Designing an antibody Fv against a bacterial DUF433 domain-containing protein

Target sequence (its residues carry no prefix): MTAEQKARLSEVIWVDPERLSGTPCFKGTRVPVQHLLDYIEGSSTIDEFFQDYPSVTREQVIQFLELGKDQLVECVSS

Starting Fv (heavy chain H: and light chain L:, each numbered sequentially): VH: EVQLQQPGPVLVKPGASVRMSCKASGYTFTDHSLNWVKQSHGKSLEWIGIINPKDGKTKYNQKFKGKATLTVDTSSSTAYMELNSLTSEDSAVYYCTRFEDGDEDDPGKSYWGQGTSVTVSS VL: DVVLTQTPLSLPVNIGDQASISCKSTKSLLPSNGVYYLDWYLQKPGQSPQLLIYLTSNRASGVPDRFSGSGSGTDFTLKISRVEAEDLGVYYCFQGDPHYTFGSGTKLEIK

Every structure and binding outcome here comes from computation, and nothing has been measured.

Design 1. The effect of H:Asn52His on binding is predicted to be strongly negative. In CDR-H2, the asparagine hydrogen-bonds to the backbone of Pro54 and Ser55 in a target loop. Histidine only rests against Ser55 and Thr57, and neighbouring H:Lys54, H:Lys57 and H:Lys59 lose contacts too. The bulkier ring probably cannot reproduce the amide's geometry. The starting Fv remains the current lead.

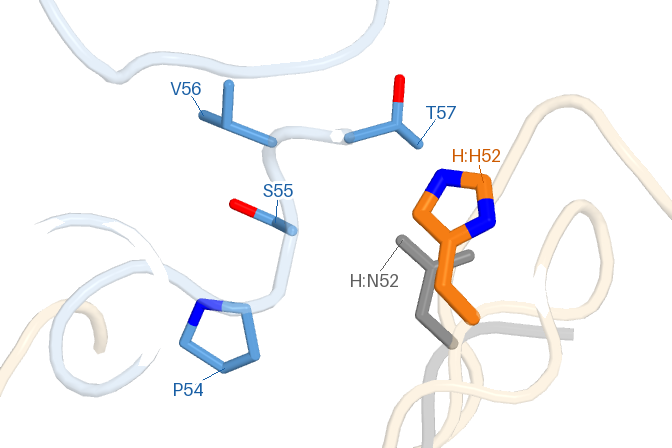
H:Asn52His beside Pro54, Ser55 and Thr57, with the old side chain gray, the new one orange and target residues blue. Dashes in these pictures mark polar contacts in a single prediction; a bond that most other predictions lack is treated as absent in the text.

Design 2. Following H:Lys57Arg/H:Glu104Pro/L:Asn33Ile/L:Val35Ile, the Fv is expected to bind more tightly. H:Lys57 merely lay against Phe50 and Pro54, whereas arginine, with its several donors, hydrogen-bonds to the backbone of Phe50, Pro54 and Val56. H:Pro104 in CDR-H3 keeps the Trp14 contact and adds Asp16. In CDR-L1, L:Ile33 trades hydrogen bonds for packing on Leu20, Thr23 and Pro32, while L:Ile35 stays on Leu20. The credit cannot be divided, and all four pass into the current lead.

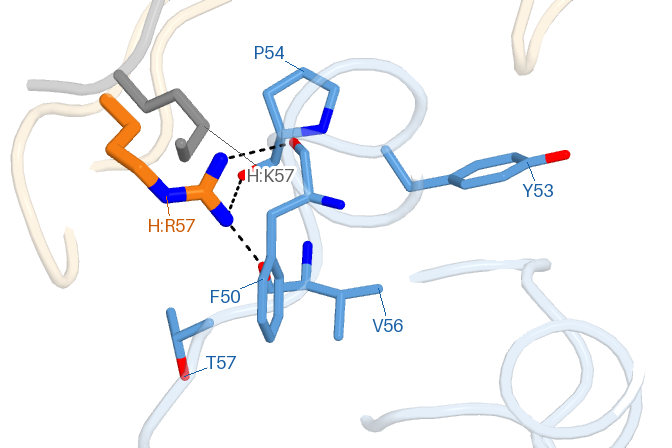
H:Lys57Arg with Phe50, Pro54 and Val56.

Design 3. Given H:Asn52Tyr/H:Lys54Arg/H:Asp101Glu/L:Leu55Phe, predicted binding drops sharply. No reliable complex emerges, so new contacts cannot be read. In the lead, these positions touch Pro54 and Ser55, Thr57, the Arg30 backbone, and the Arg19/Leu20/Arg30 patch, respectively. Another ring replacing H:Asn52 is a reasonable suspect.

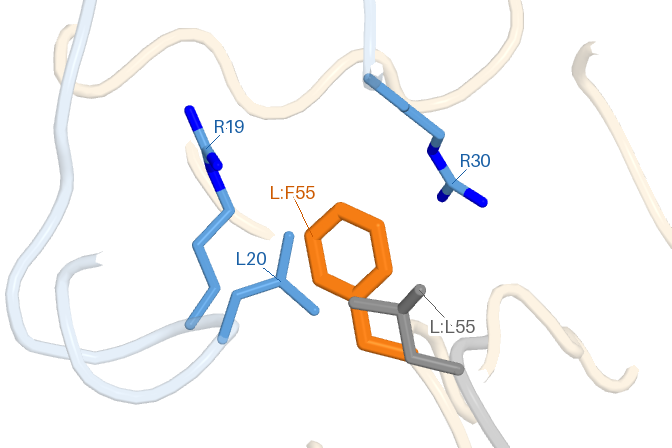
L:Leu55Phe with Arg19, Leu20 and Arg30.

Design 4. H:Asp101Met/H:Asp103Asn/H:Pro104Gly/L:Gly96Pro has a negative effect on modelled binding. H:Met101 loses the backbone hydrogen bond to Arg30 and only grazes the target. H:Asn103 moves from Trp14 to Arg19, H:Gly104 all but lets go of Trp14 and Asp16, and L:Pro96 stays marginal to Arg30. CDR-H3's looser hold on Trp14 may contribute to the loss.

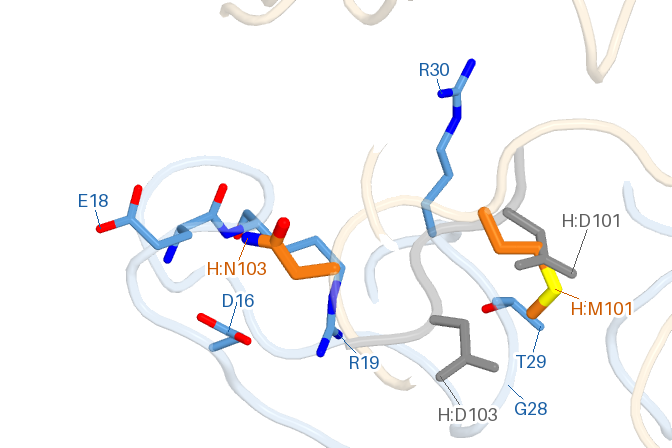
H:Asp103Asn and H:Asp101Met near Arg19, Gly28, Thr29 and Arg30, with the old binder superimposed on the new pose.

Design 5. Following H:Asp55Asn/H:Arg57Tyr/H:Asp103Glu/L:Asp39Met, the Fv is predicted to bind far less tightly. Its placement on the target becomes uncertain. The changes at H:Asp55, near Thr57, and H:Asp103, on Trp14, are conservative. Likelier causes are the removal of H:Arg57's backbone hydrogen bonds and of L:Asp39's salt bridge to Arg30, which methionine cannot form.

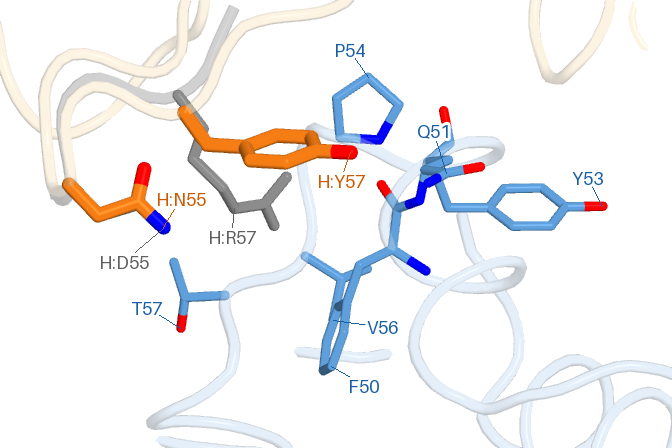
H:Arg57Tyr and H:Asp55Asn near Phe50, Pro54, Val56 and Thr57.

Design 6. Computed binding, given H:Asn52Asp/H:Asp101Trp/H:Asp103Ser/L:Tyr37Phe, falls steeply. Again there is no trustworthy pose. Aspartate lacks the donor group of H:Asn52, and phenylalanine lacks the hydroxyl with which L:Tyr37 can bond to the Arg30 backbone. Either could matter, as could the CDR-H3 changes beside Arg30 and Trp14.

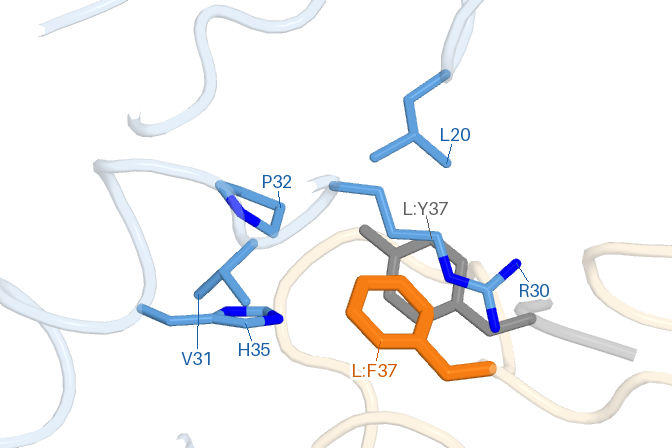
L:Tyr37Phe with Leu20, Arg30 and Pro32.

Design 7. The predicted effect of L:Ser32Gly is neutral. This CDR-L1 serine only brushes His35 and Asp38 on a target helix, and glycine makes no lasting contact. Next door, L:Ile33 exchanges Thr23 for His35. The serine seems to contribute little in this lead, which stays unchanged.

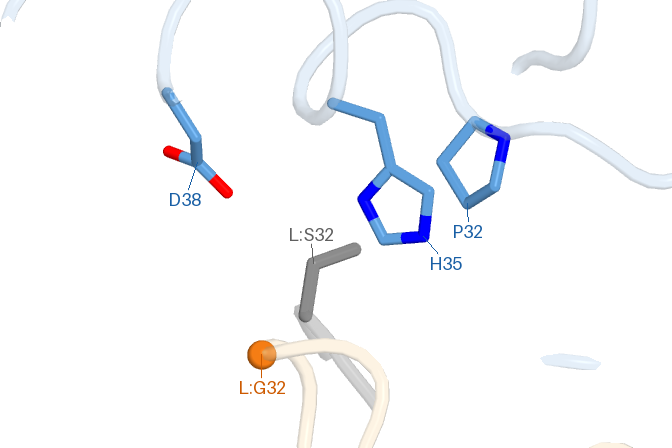
L:Ser32Gly near His35 and Asp38.

Design 8. Following H:Asp101Gln/H:Pro104Tyr/L:Ser32Val/L:Asp39Tyr, binding is expected to be much weaker. H:Tyr104 still lies on Trp14, and L:Val32 remains peripheral. However, L:Tyr39 loses the salt bridge to Arg30, H:Gln101 loses the backbone bond to it, and H:Glu100 parts from Arg19. Leaving these target arginines with fewer partners is a plausible cause.

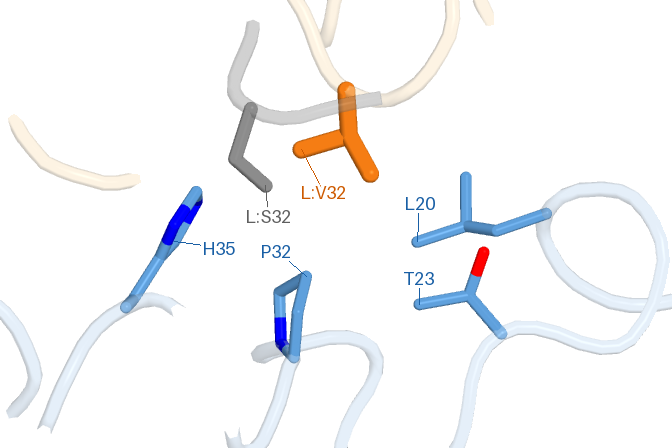
L:Ser32Val near Pro32 and His35, with the old binder superimposed on the new pose.

Design 9. With H:Asp55Pro/L:Ser32Gly/L:Asp39Arg/L:Tyr54Arg, predicted binding drops a long way. The model finds no dependable arrangement. L:Ser32Gly was harmless alone, and H:Asp55 hardly meets the target, though proline could distort its loop. The two new arginines put positive charge where the lead faces Arg30 and Arg19, so repulsion is a likely factor.

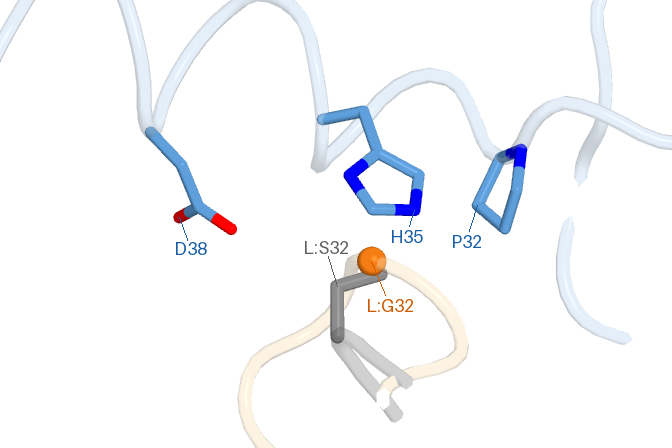
L:Ser32Gly with Pro32, His35 and Asp38.

Design 10. The effect of H:Asn52Ser/H:Asp103Gly/L:Tyr54Arg/L:Asp97Gly is computed to be negative. The Fv shifts on the target. H:Ser52 gives up the Pro54 and Ser55 hydrogen bonds, H:Gly103 leaves Trp14, and L:Gly97 scarcely reaches Tyr53. Framework residue L:Tyr54 only skimmed Arg19 and Arg30, and its replacement brings a like charge close to Arg30. Lost contacts and repulsion probably both count.

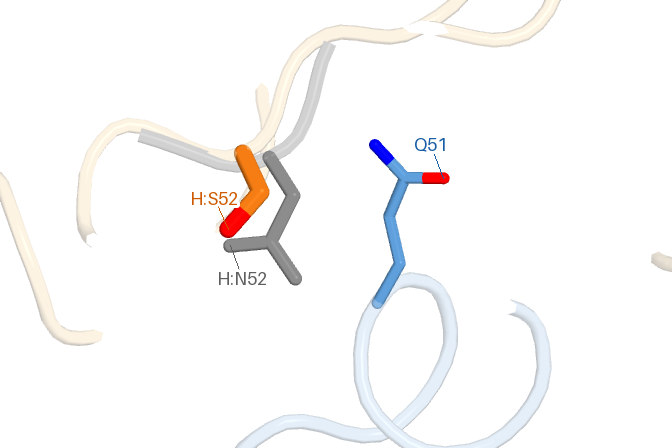
H:Asn52Ser with Gln51, the old binder superimposed on the new pose.

Design 11. Following L:Pro98Lys, the Fv is predicted to bind more tightly. The CDR-L3 proline packs against Asp52 and Tyr53. Lysine keeps both contacts and adds a salt bridge to Asp52 and a hydrogen bond to Tyr39. Nearby, L:Gly96 gains a hydrogen bond to Arg30, and L:Asp97 leaves Tyr53 to bond with His35. A long chain with a positive tip appears to suit this aromatic and acidic spot, and the mutation joins the current lead.

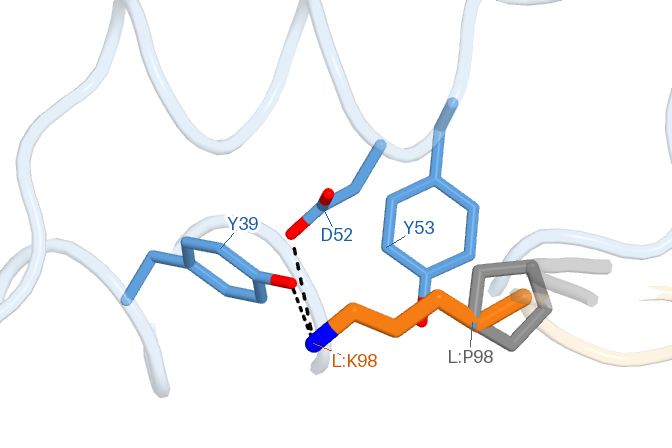
L:Pro98Lys with Tyr39, Asp52 and Tyr53.

Design 12. Modelled binding, given H:Ser33Asp/H:Lys59Ser/H:Pro104Ile/L:Leu55Arg, drops heavily. H:Lys59 bonded to the Asp52 backbone and lay on Pro54, and serine is apparently too short to do either. H:Ile104 leaves Trp14, L:Arg55 abandons Leu20 and Arg30, and H:Asp33 makes only a glancing contact. With losses across the interface, no single mutation can be blamed.

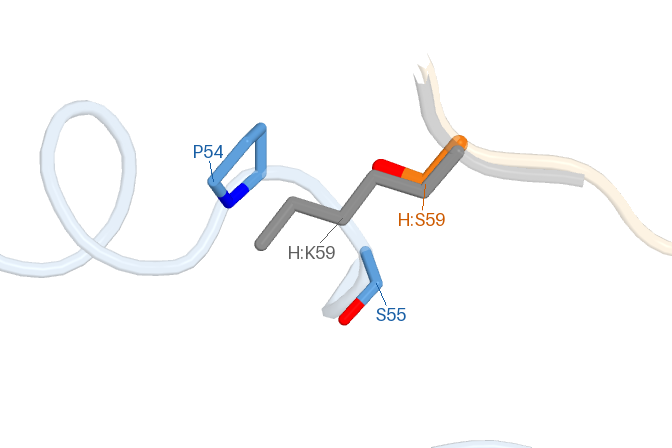
H:Lys59Ser near Pro54 and Ser55, with the old binder superimposed on the new pose.

Design 13. H:Glu100Asp/H:Pro104Glu/L:Ile33Asn/L:Lys98Pro has a strongly negative predicted effect. H:Asp100 keeps the salt bridges to Arg19 and Arg30. The other three restore starting residues: H:Glu104 nearly loses Trp14, L:Asn33 gives up packing on Pro32 and Gln34, and L:Pro98 forfeits the Asp52 salt bridge. Undoing earlier gains likely explains much of the decline.

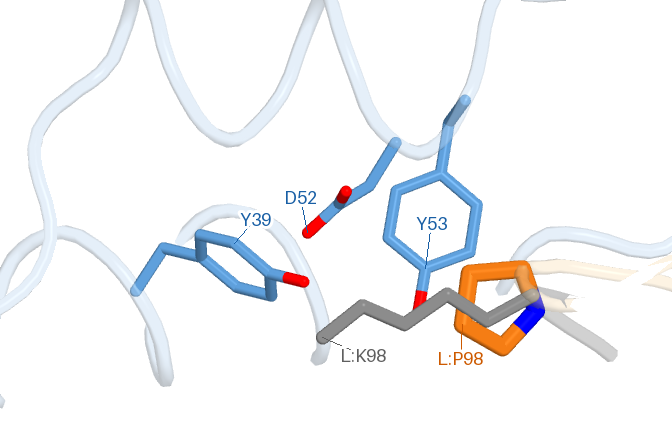
L:Lys98Pro with Tyr39, Asp52 and Tyr53.

Design 14. Following H:Lys54His, the Fv is expected to bind about as tightly as the current lead. Histidine retains the CDR-H2 contact with Thr57 and adds a hydrogen bond to Glu59. An extra bond need not pay, perhaps because water competes for the same groups. The mutation is not kept here.

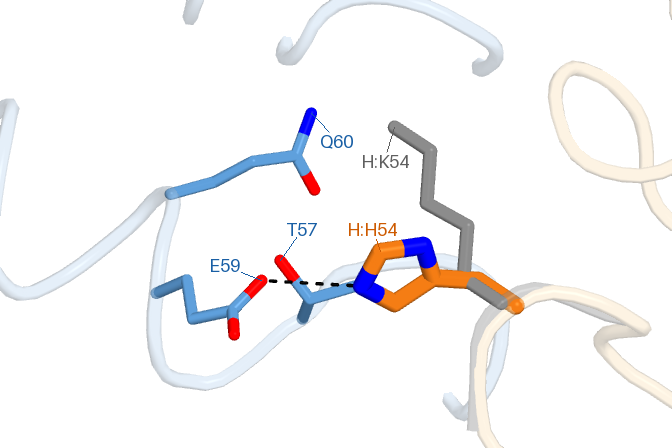
H:Lys54His with Thr57 and Glu59.

Design 15. Given H:His32Arg/H:Arg57Leu/L:Ile33Asn/L:Lys98Pro, computed binding drops. In CDR-H1, H:Arg32 packs on Trp14 and Gly28, where histidine barely reached Trp14. But H:Leu57 keeps only the Pro54 contact, having no side-chain donors. L:Asn33 swaps its packing for a bond to the Leu20 backbone, and L:Pro98 again loses the salt bridge. These losses seem to outweigh the new contact.

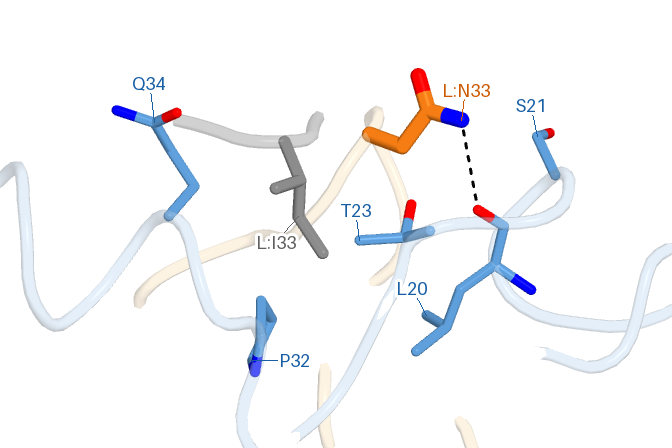
L:Ile33Asn with Leu20, Thr23, Pro32 and Gln34.

Design 16. The effect of H:Glu100Gln is predicted to be neutral. Salt bridges from CDR-H3 to Arg19 and Arg30 give way to a hydrogen bond with Arg30. Charge at this position thus appears dispensable, possibly because L:Asp39 still pairs with Arg30. The lead keeps its glutamate.

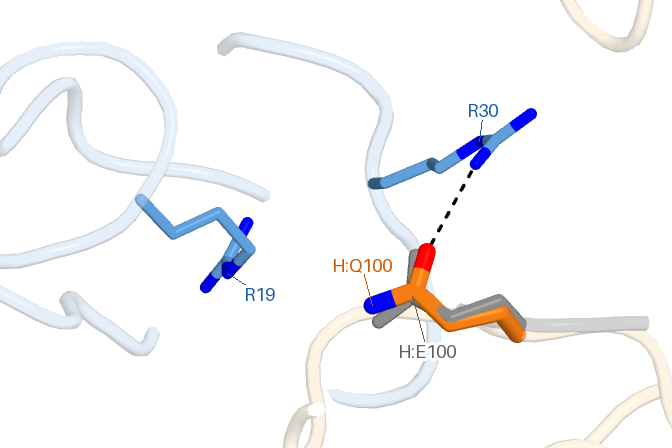
H:Glu100Gln with Arg19 and Arg30.

Design 17. Following H:His32Tyr/H:Lys54His/H:Asp101Thr/L:Tyr54Asp, the Fv is predicted to bind more tightly. H:Tyr32 packs on Trp14 and Gly28, and H:Thr101 trades the backbone bond to Arg30 for packing on Trp14, Gly28 and Thr29. L:Asp54 forms a salt bridge with Arg19 as H:Glu100 loses its own. H:His54 again bonds to Glu59, but was neutral alone. The gain probably comes from fuller coverage of Trp14, the acid facing Arg19, or both. All four are carried forward.

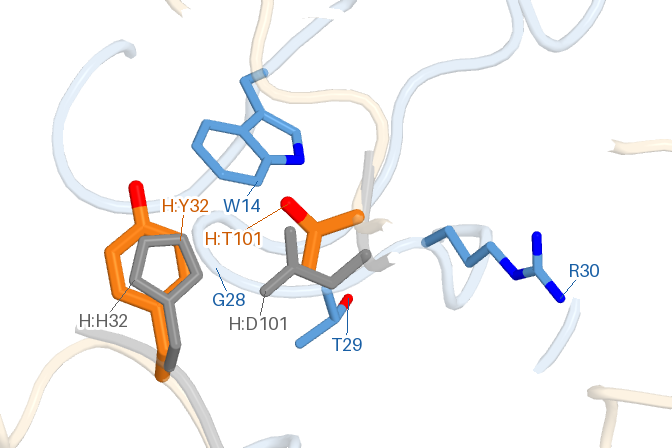
H:Asp101Thr and H:His32Tyr with Trp14, Gly28, Thr29 and Arg30.

Design 17 is the best overall. It combines the mutations of designs 2, 11 and 17, has a confidently modelled interface, and is predicted to bind far better than the starting Fv.

Final Fv: VH: EVQLQQPGPVLVKPGASVRMSCKASGYTFTDYSLNWVKQSHGKSLEWIGIINPHDGRTKYNQKFKGKATLTVDTSSSTAYMELNSLTSEDSAVYYCTRFETGDPDDPGKSYWGQGTSVTVSS VL: DVVLTQTPLSLPVNIGDQASISCKSTKSLLPSIGIYYLDWYLQKPGQSPQLLIDLTSNRASGVPDRFSGSGSGTDFTLKISRVEAEDLGVYYCFQGDKHYTFGSGTKLEIK

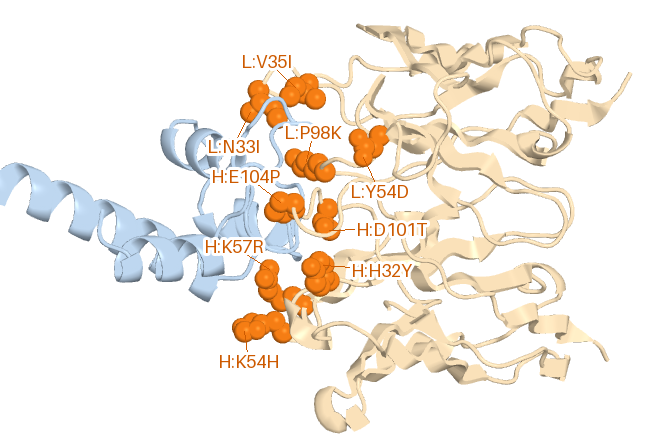
The final complex, with the target pale blue, the Fv pale orange and side chains that differ from the start as orange spheres.

For the target stretch from Phe50 to Val56, the predictions favor side chains that hydrogen-bond to its backbone: a compact amide at H:Asn52, and long donors at H:Arg57 and H:Lys59. Asp52 and Tyr53 suit the positive tip and packing of L:Lys98. Arg30 and Arg19 favor acids at L:Asp39 and L:Asp54, with L:Tyr37 bonding to the Arg30 backbone. Trp14 is best covered by H:Tyr32, H:Thr101, H:Asp103 and H:Pro104, and the Leu20/Pro32 surface by nonpolar L:Ile33, L:Ile35 and L:Leu55.

The predictions disfavor replacing H:Asn52, removing the donors of H:Arg57 or the charge of L:Asp39, and placing positive residues opposite Arg19 and Arg30. L:Ser32, H:Lys54 and H:Glu100 each tolerated a substitution. The firmest lessons concern H:Asn52 and L:Lys98, where single mutations changed predicted binding, while most others are inferred from mutations made together.